Refining a minibinder against a GatB/YqeY domain-containing protein

The target is a GatB/YqeY domain-containing protein from Chloroflexota.

Target sequence: MSLKDQLQADLKTAMLSKQEQRRDVIRFTQAALKNAELAKQQKLVKERSHLWQTGQVDAEGNRIINEAELEKQRAEIDQLARLTDEEQLAVLTTEVKRRRETIADAENAGRSELLKQEQAELEILLDYLPKQLSREAVMAAAQKVVAEVGAKSPQDTGKVMSKLMPQLKGKADGKLISEVVKELLVG

Starting binder: MSENLTESEKEIVRQAVDRFRELVKGGYSPKSAALLVGLEFKPAPDSPLAKEFKEAIREAYREYLRENR

This is the structural model for those sequences.
Amino acid sequence: MSLKDQLQADLKTAMLSKQEQRRDVIRFTQAALKNAELAKQQKLVKERSHLWQTGQVDAEGNRIINEAELEKQRAEIDQLARLTDEEQLAVLTTEVKRRRETIADAENAGRSELLKQEQAELEILLDYLPKQLSREAVMAAAQKVVAEVGAKSPQDTGKVMSKLMPQLKGKADGKLISEVVKELLVG
Amino acid sequence: MSENLTESEKEIVRQAVDRFRELVKGGYSPKSAALLVGLEFKPAPDSPLAKEFKEAIREAYREYLRENR
Repeated sequence: MSLKDQLQADLKTAMLSKQEQRRDVIRFTQAALKNAELAKQQKLVKERSHLWQTGQVDAEGNRIINEAELEKQRAEIDQLARLTDEEQLAVLTTEVKRRRETIADAENAGRSELLKQEQAELEILLDYLPKQLSREAVMAAAQKVVAEVGAKSPQDTGKVMSKLMPQLKGKADGKLISEVVKELLVG
Repeated sequence: MSENLTESEKEIVRQAVDRFRELVKGGYSPKSAALLVGLEFKPAPDSPLAKEFKEAIREAYREYLRENR
């Protein structure tokens, strides 16, 4: 079951249970997925627009398009513009990152009501991501990569991050990963 | 009508109408402009969004015809 399908099913449950905050977070996430899919569609249309241009005008001066080619391209673009499961999770991961940044800002500003609200919403979003790794698990993964690439100093951070980040994508906060790698390479 | 659309969906309809007008100014007939907007925005068929989308484009088309009679 895709993220898109899970969100739709959970929206129905949240509405019936009158869980207003969960409903609103789900609706926001559905809008983010829809916007990402629309952006993908529009990028494909822009890249392919030359295929239905004829360079001709009709008797009224209107630009003539090749409608048969347009319909052919519509069918191909409809298939290509669908978000993969990985793209859907990437949209969610981006939203989680933004909320973590808001939480950090709220903590620094002492804005306790905003902090509580954002933490509750983040928890709802995290239910849809792969299980988040503990600091200990991130440390263990980073130690393994450090050993594998032979990293010895801060200059090796790029090597470590380039191999470590794909393994931890969506499973841990990027700030946590960076802190852990710094501890290992700086001490 | 707008009672059946989210604020995000209302914005999509607004963007589609703006795009339609842009294409007509760019030299496309209103018919061709409508086809191109349908490709760029491709609302789910038979949805409230698709219905509102079609109605909004039709109204913009009628406005164009009145202004260029």

Nothing here was measured; every structure and outcome is a computed prediction.

The first step makes two substitutions in the binder, S29T and L39E. With them, the binder is predicted to grip the target far worse. S29 lies in a loop against the target's N62. L39, in the second helix, nestles among the target's V45, W52, L70 and R74, and its backbone forms a hydrogen bond with Q41. The variant has no reliable bound structure. Putting a charge into that largely greasy pocket is a plausible cause, although S29T may contribute. Both substitutions are dropped.

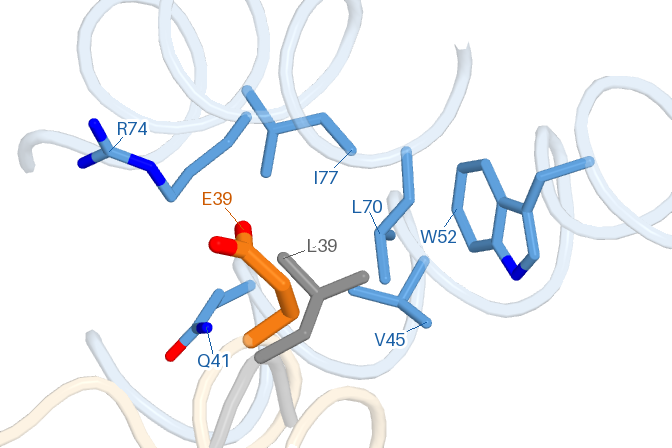
L39E beside the target's V45, W52, L70 and R74, with the old side chain in gray, the new one in orange and target residues in blue. Only one of the repeated predictions is pictured each time, with dashes for its possible hydrogen bonds; some don't hold up in repeat predictions, and the text doesn't count them.

The next step pairs L39F with N68D, and predicted engagement of the target wanes. Phenylalanine touches the same target residues as leucine, while position 68, in the third helix, makes no lasting contact before or after. Elsewhere, the salt bridge from the binder's E9 to the target's K34 disappears. The larger ring may shift how the binder sits, but the two effects cannot be separated. The starting design stays.

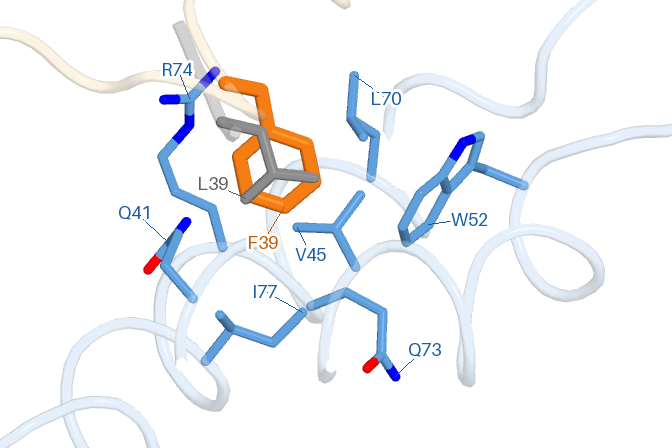
L39F among the target's V45, W52, L70 and R74.

The L36I variant is expected to bind about as well as the best design so far. L36, in the second helix, rests against the target's W52, I65 and L70. Isoleucine, which branches closer to the backbone, only grazes them, and the binder's Y28 loses its hydrogen bond to the target's R63. These losses do not show in the outcome, but with no gain, leucine stays.

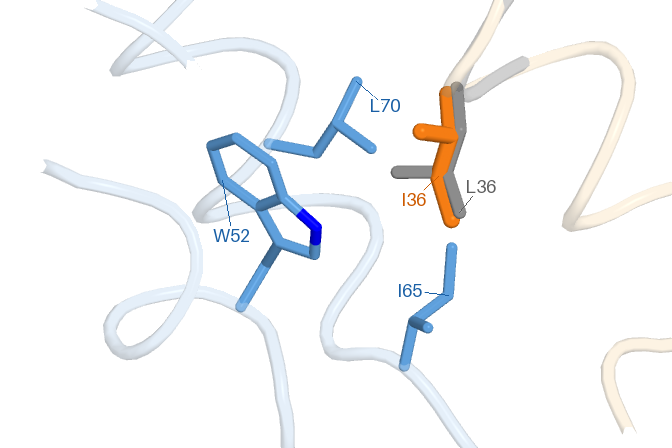
L36I with the target's W52, I65 and L70.

With E40R, the modelled grip on the target is far worse. E40, in the second helix, leans on the target's V45, and with arginine there the binder finds no convincing placement. The substitution reverses the charge and lengthens the side chain, yet one contact with a valine hardly explains so large a loss. Glutamate stays.

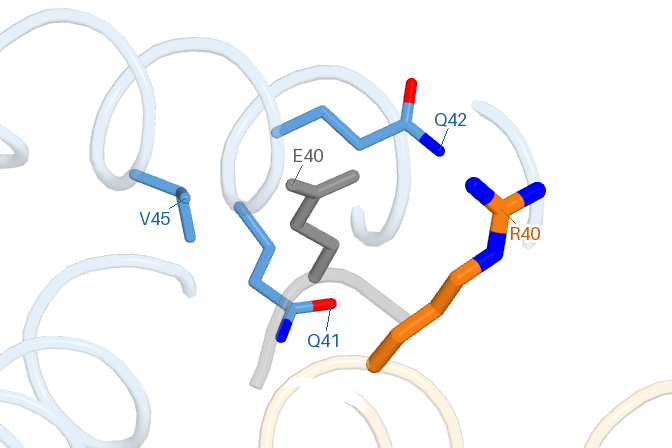
E40R near the target's Q41, Q42 and V45.

Combining L39F with K42Y makes predicted engagement fall sharply. F39 keeps the pocket contacts and also reaches the target's Q73 and I77. K42, in the loop after the second helix, lies against the target's Q41 and D78, forming a salt bridge with D78 and a hydrogen bond to its backbone. Tyrosine gives these up and rests on R74. The added packing probably cannot repay the lost polar bonds, and the pair is discarded.

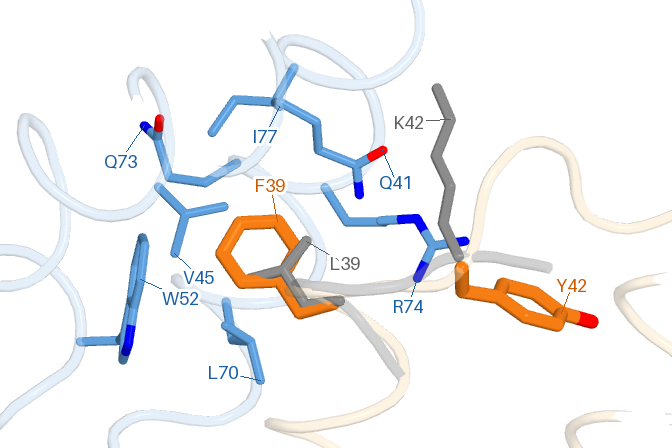
L39F and K42Y with target residues including Q41, W52, R74 and I77.

The variant carrying E9D and F41R is predicted to bind less avidly than the best design so far. The shorter D9, in the first helix, fails here to hold the salt bridge with the target's K34. F41, in the second helix, lies against the target's L38, whereas arginine only brushes L38, Q41 and Q42. The binder's L36 also loses touch with I65, and its K42 with Q41. A charged side chain is presumably a poor partner for leucine, though either substitution could be responsible. Neither is kept.

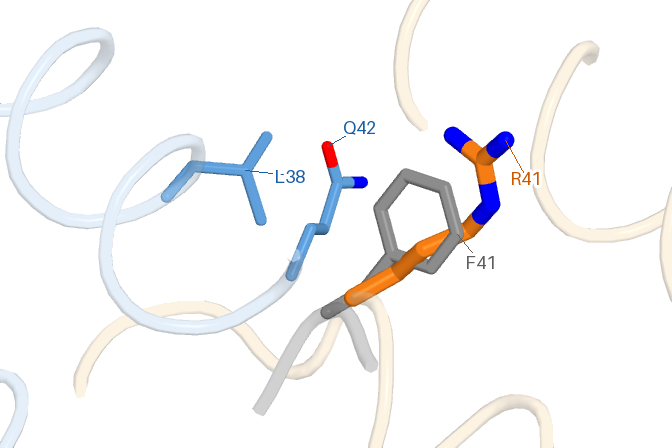
F41R beside the target's L38 and Q42.

With L39Y and E40S, the binder is expected to grip far worse. No dependable complex emerges, so the new contacts are unknown. Tyrosine brings bulk and a hydroxyl group to the pocket around the target's W52, while serine offers less side chain to lay against V45. Either could hurt, and both are dropped.

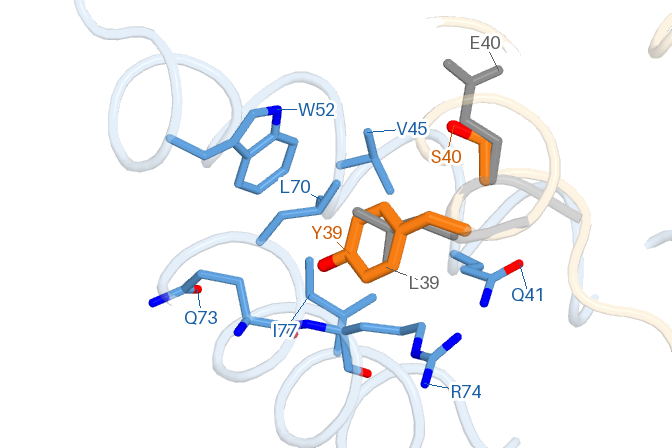
L39Y and E40S near the target's V45, W52, L70 and R74.

The next step makes G38S and E40L, and computed engagement again drops steeply. G38, in the second helix, just skims the target's R74 and may leave little room for a side chain. Leucine might seem a natural partner for the target's V45, yet this variant has no trustworthy bound arrangement to show what goes amiss. The starting design remains the best so far.

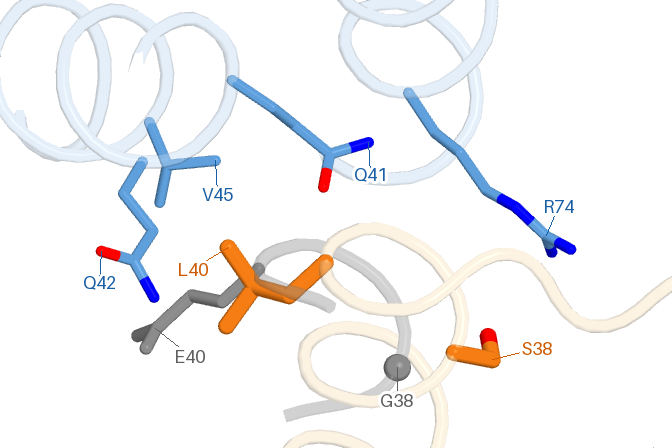
E40L and G38S with the target's Q41, Q42, V45 and R74.

The variant with S8N and E9D is predicted to bind more avidly than the best design so far. S8, in the first helix, hardly reaches the target's A31 and N35. The longer asparagine settles against A31 and forms a hydrogen bond with N35, a natural pairing of amides. This time D9 holds the salt bridge with K34, so that bond seems to depend on its surroundings. The binder's E40 gains a backbone hydrogen bond to the target's Q42, while L36 slips off L70. The new contacts of N8 suggest a reason for the gain, but N8 is never tested alone. Both substitutions are carried forward.

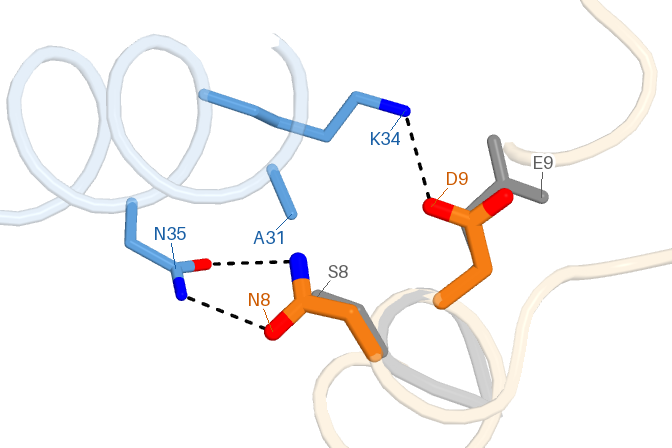
S8N and E9D with the target's A31, K34 and N35.

With L39H and E40D added, the predicted grip is far worse. Histidine keeps leucine's contacts but is more polar. Aspartate, though still acidic, loses the bond to the target's Q42 and makes only glancing contact with V45 and its neighbors. The binder's K42 also moves against the target's R74, bringing positive charges together. Any of these changes may contribute, and the pair is rejected.

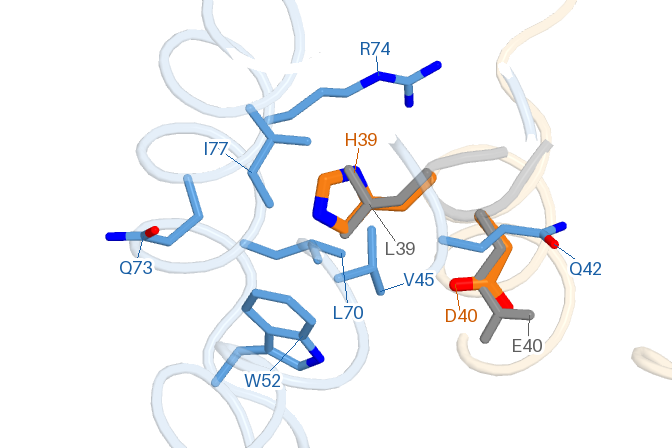
L39H and E40D with target residues including Q42, V45, W52 and R74.

Predicted engagement by the E11R variant is essentially unchanged. E11, in the first helix, has no persistent contact, whereas arginine forms a hydrogen bond with the target's N35. An exposed bond competes with water and may be worth little. The substitution is not adopted.

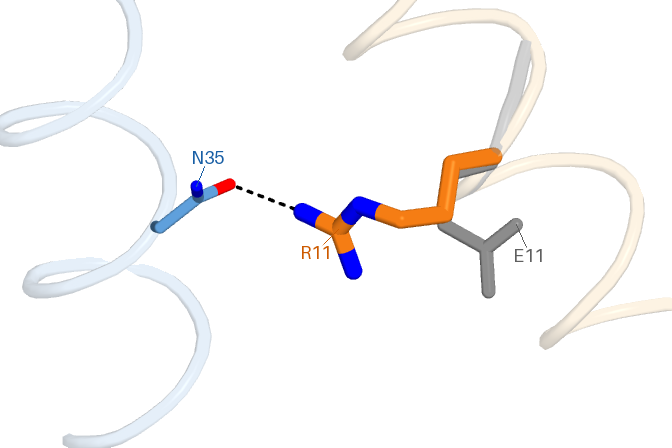
E11R beside the target's N35.

The K42N variant is expected to bind more avidly than the best design so far. In that design, K42 rests against the target's D78 and forms a salt bridge with it. Asparagine trades this for hydrogen bonds to both Q41 and D78, and it sits against Q41, although the binder's E40 loses its backbone bond to Q42. A compact amide seems to fit these polar partners better than a flexible lysine or the bulky tyrosine tried earlier. K42N joins S8N and E9D.

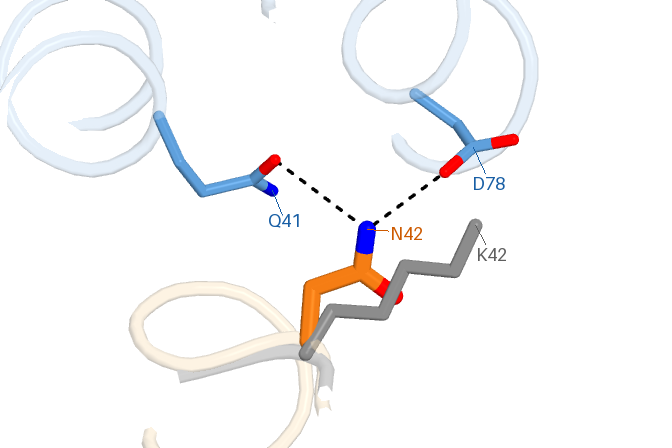
K42N with the target's Q41 and D78.

With E11R tried on this updated design, the modelled grip is about the same. Arginine again reaches the target's N35 where glutamate makes no lasting contact, which supports the idea that this hydrogen bond adds little. E11 stays.

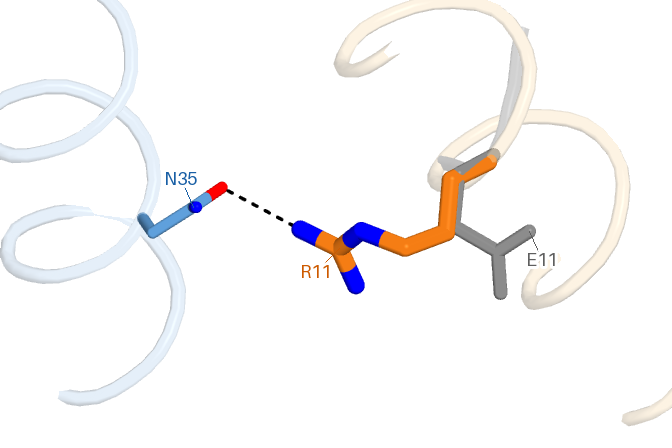
E11R and the target's N35.

Computed engagement by the L49F variant holds roughly level. L49, in the third helix, scarcely meets the target's K34, while phenylalanine lies against it. Covering a flexible surface lysine probably gains little, and leucine is retained.

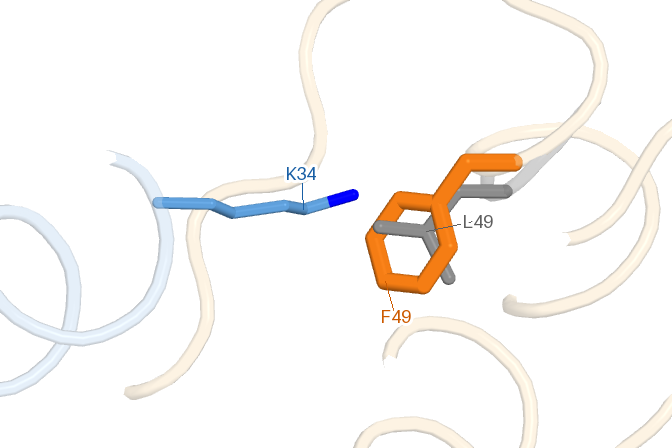
L49F beside the target's K34.

The D46G variant is predicted to bind about as well as the best design so far. Position 46 is in a loop, and neither residue there makes sustained contact with the target, which fits the neutral outcome. It is not carried forward.

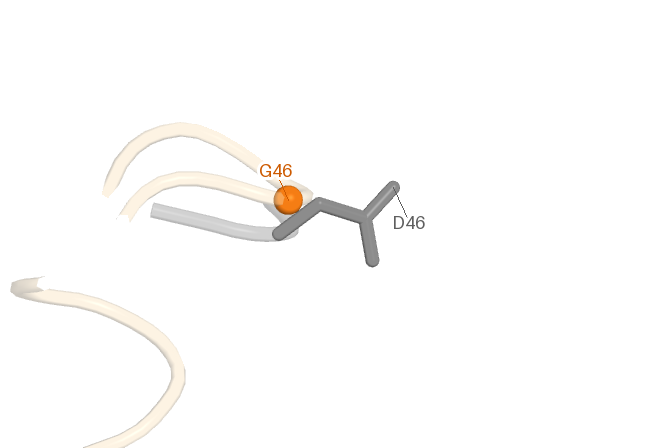
D46G, with no target residue close enough to be drawn.

The best design overall carries S8N, E9D and K42N. It is predicted to bind far better than the starting design, and its interface is modelled with confidence.

Final binder: MSENLTENDKEIVRQAVDRFRELVKGGYSPKSAALLVGLEFNPAPDSPLAKEFKEAIREAYREYLRENR

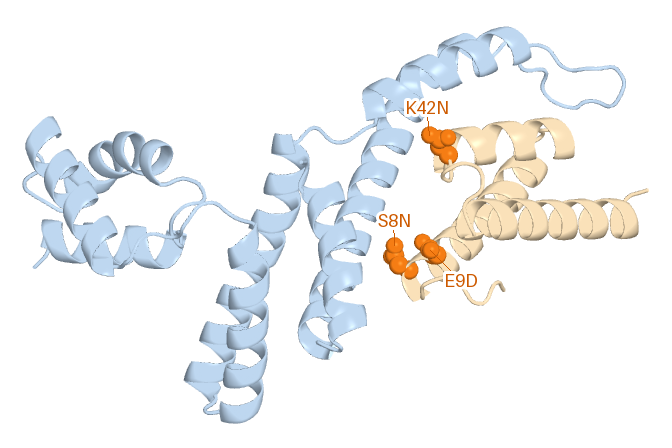
The final complex, with the target in pale blue, the binder in pale orange and side chains that differ from the start as orange spheres.

The predictions favor a nonpolar center on the binder's second helix. L39 fills the pocket formed by the target's V45, W52, L70 and R74, while L36 covers W52, I65 and L70, with isoleucine tolerated in its place. The binder's F41 and I12 supply hydrophobic partners for the target's L38. At one edge, the binder's G27 and Y28 form hydrogen bonds with the target's R63, Y28 also bonds to Q53, and K31 pairs with E67, though none of these binder positions is varied.

Around that center, the predictions favor short polar side chains with matching partners: asparagine at 8 for the target's N35, an acid at 9 for K34, and asparagine at 42 for Q41 and D78. They argue against replacing E40, since every variant that does so fares far worse, for reasons the contacts leave unclear. Charged or aromatic residues at 39, arginine at 41 and tyrosine at 42 also look best avoided, although each is tested only alongside another substitution. Extra contacts from positions 11 and 49 bring no clear predicted benefit.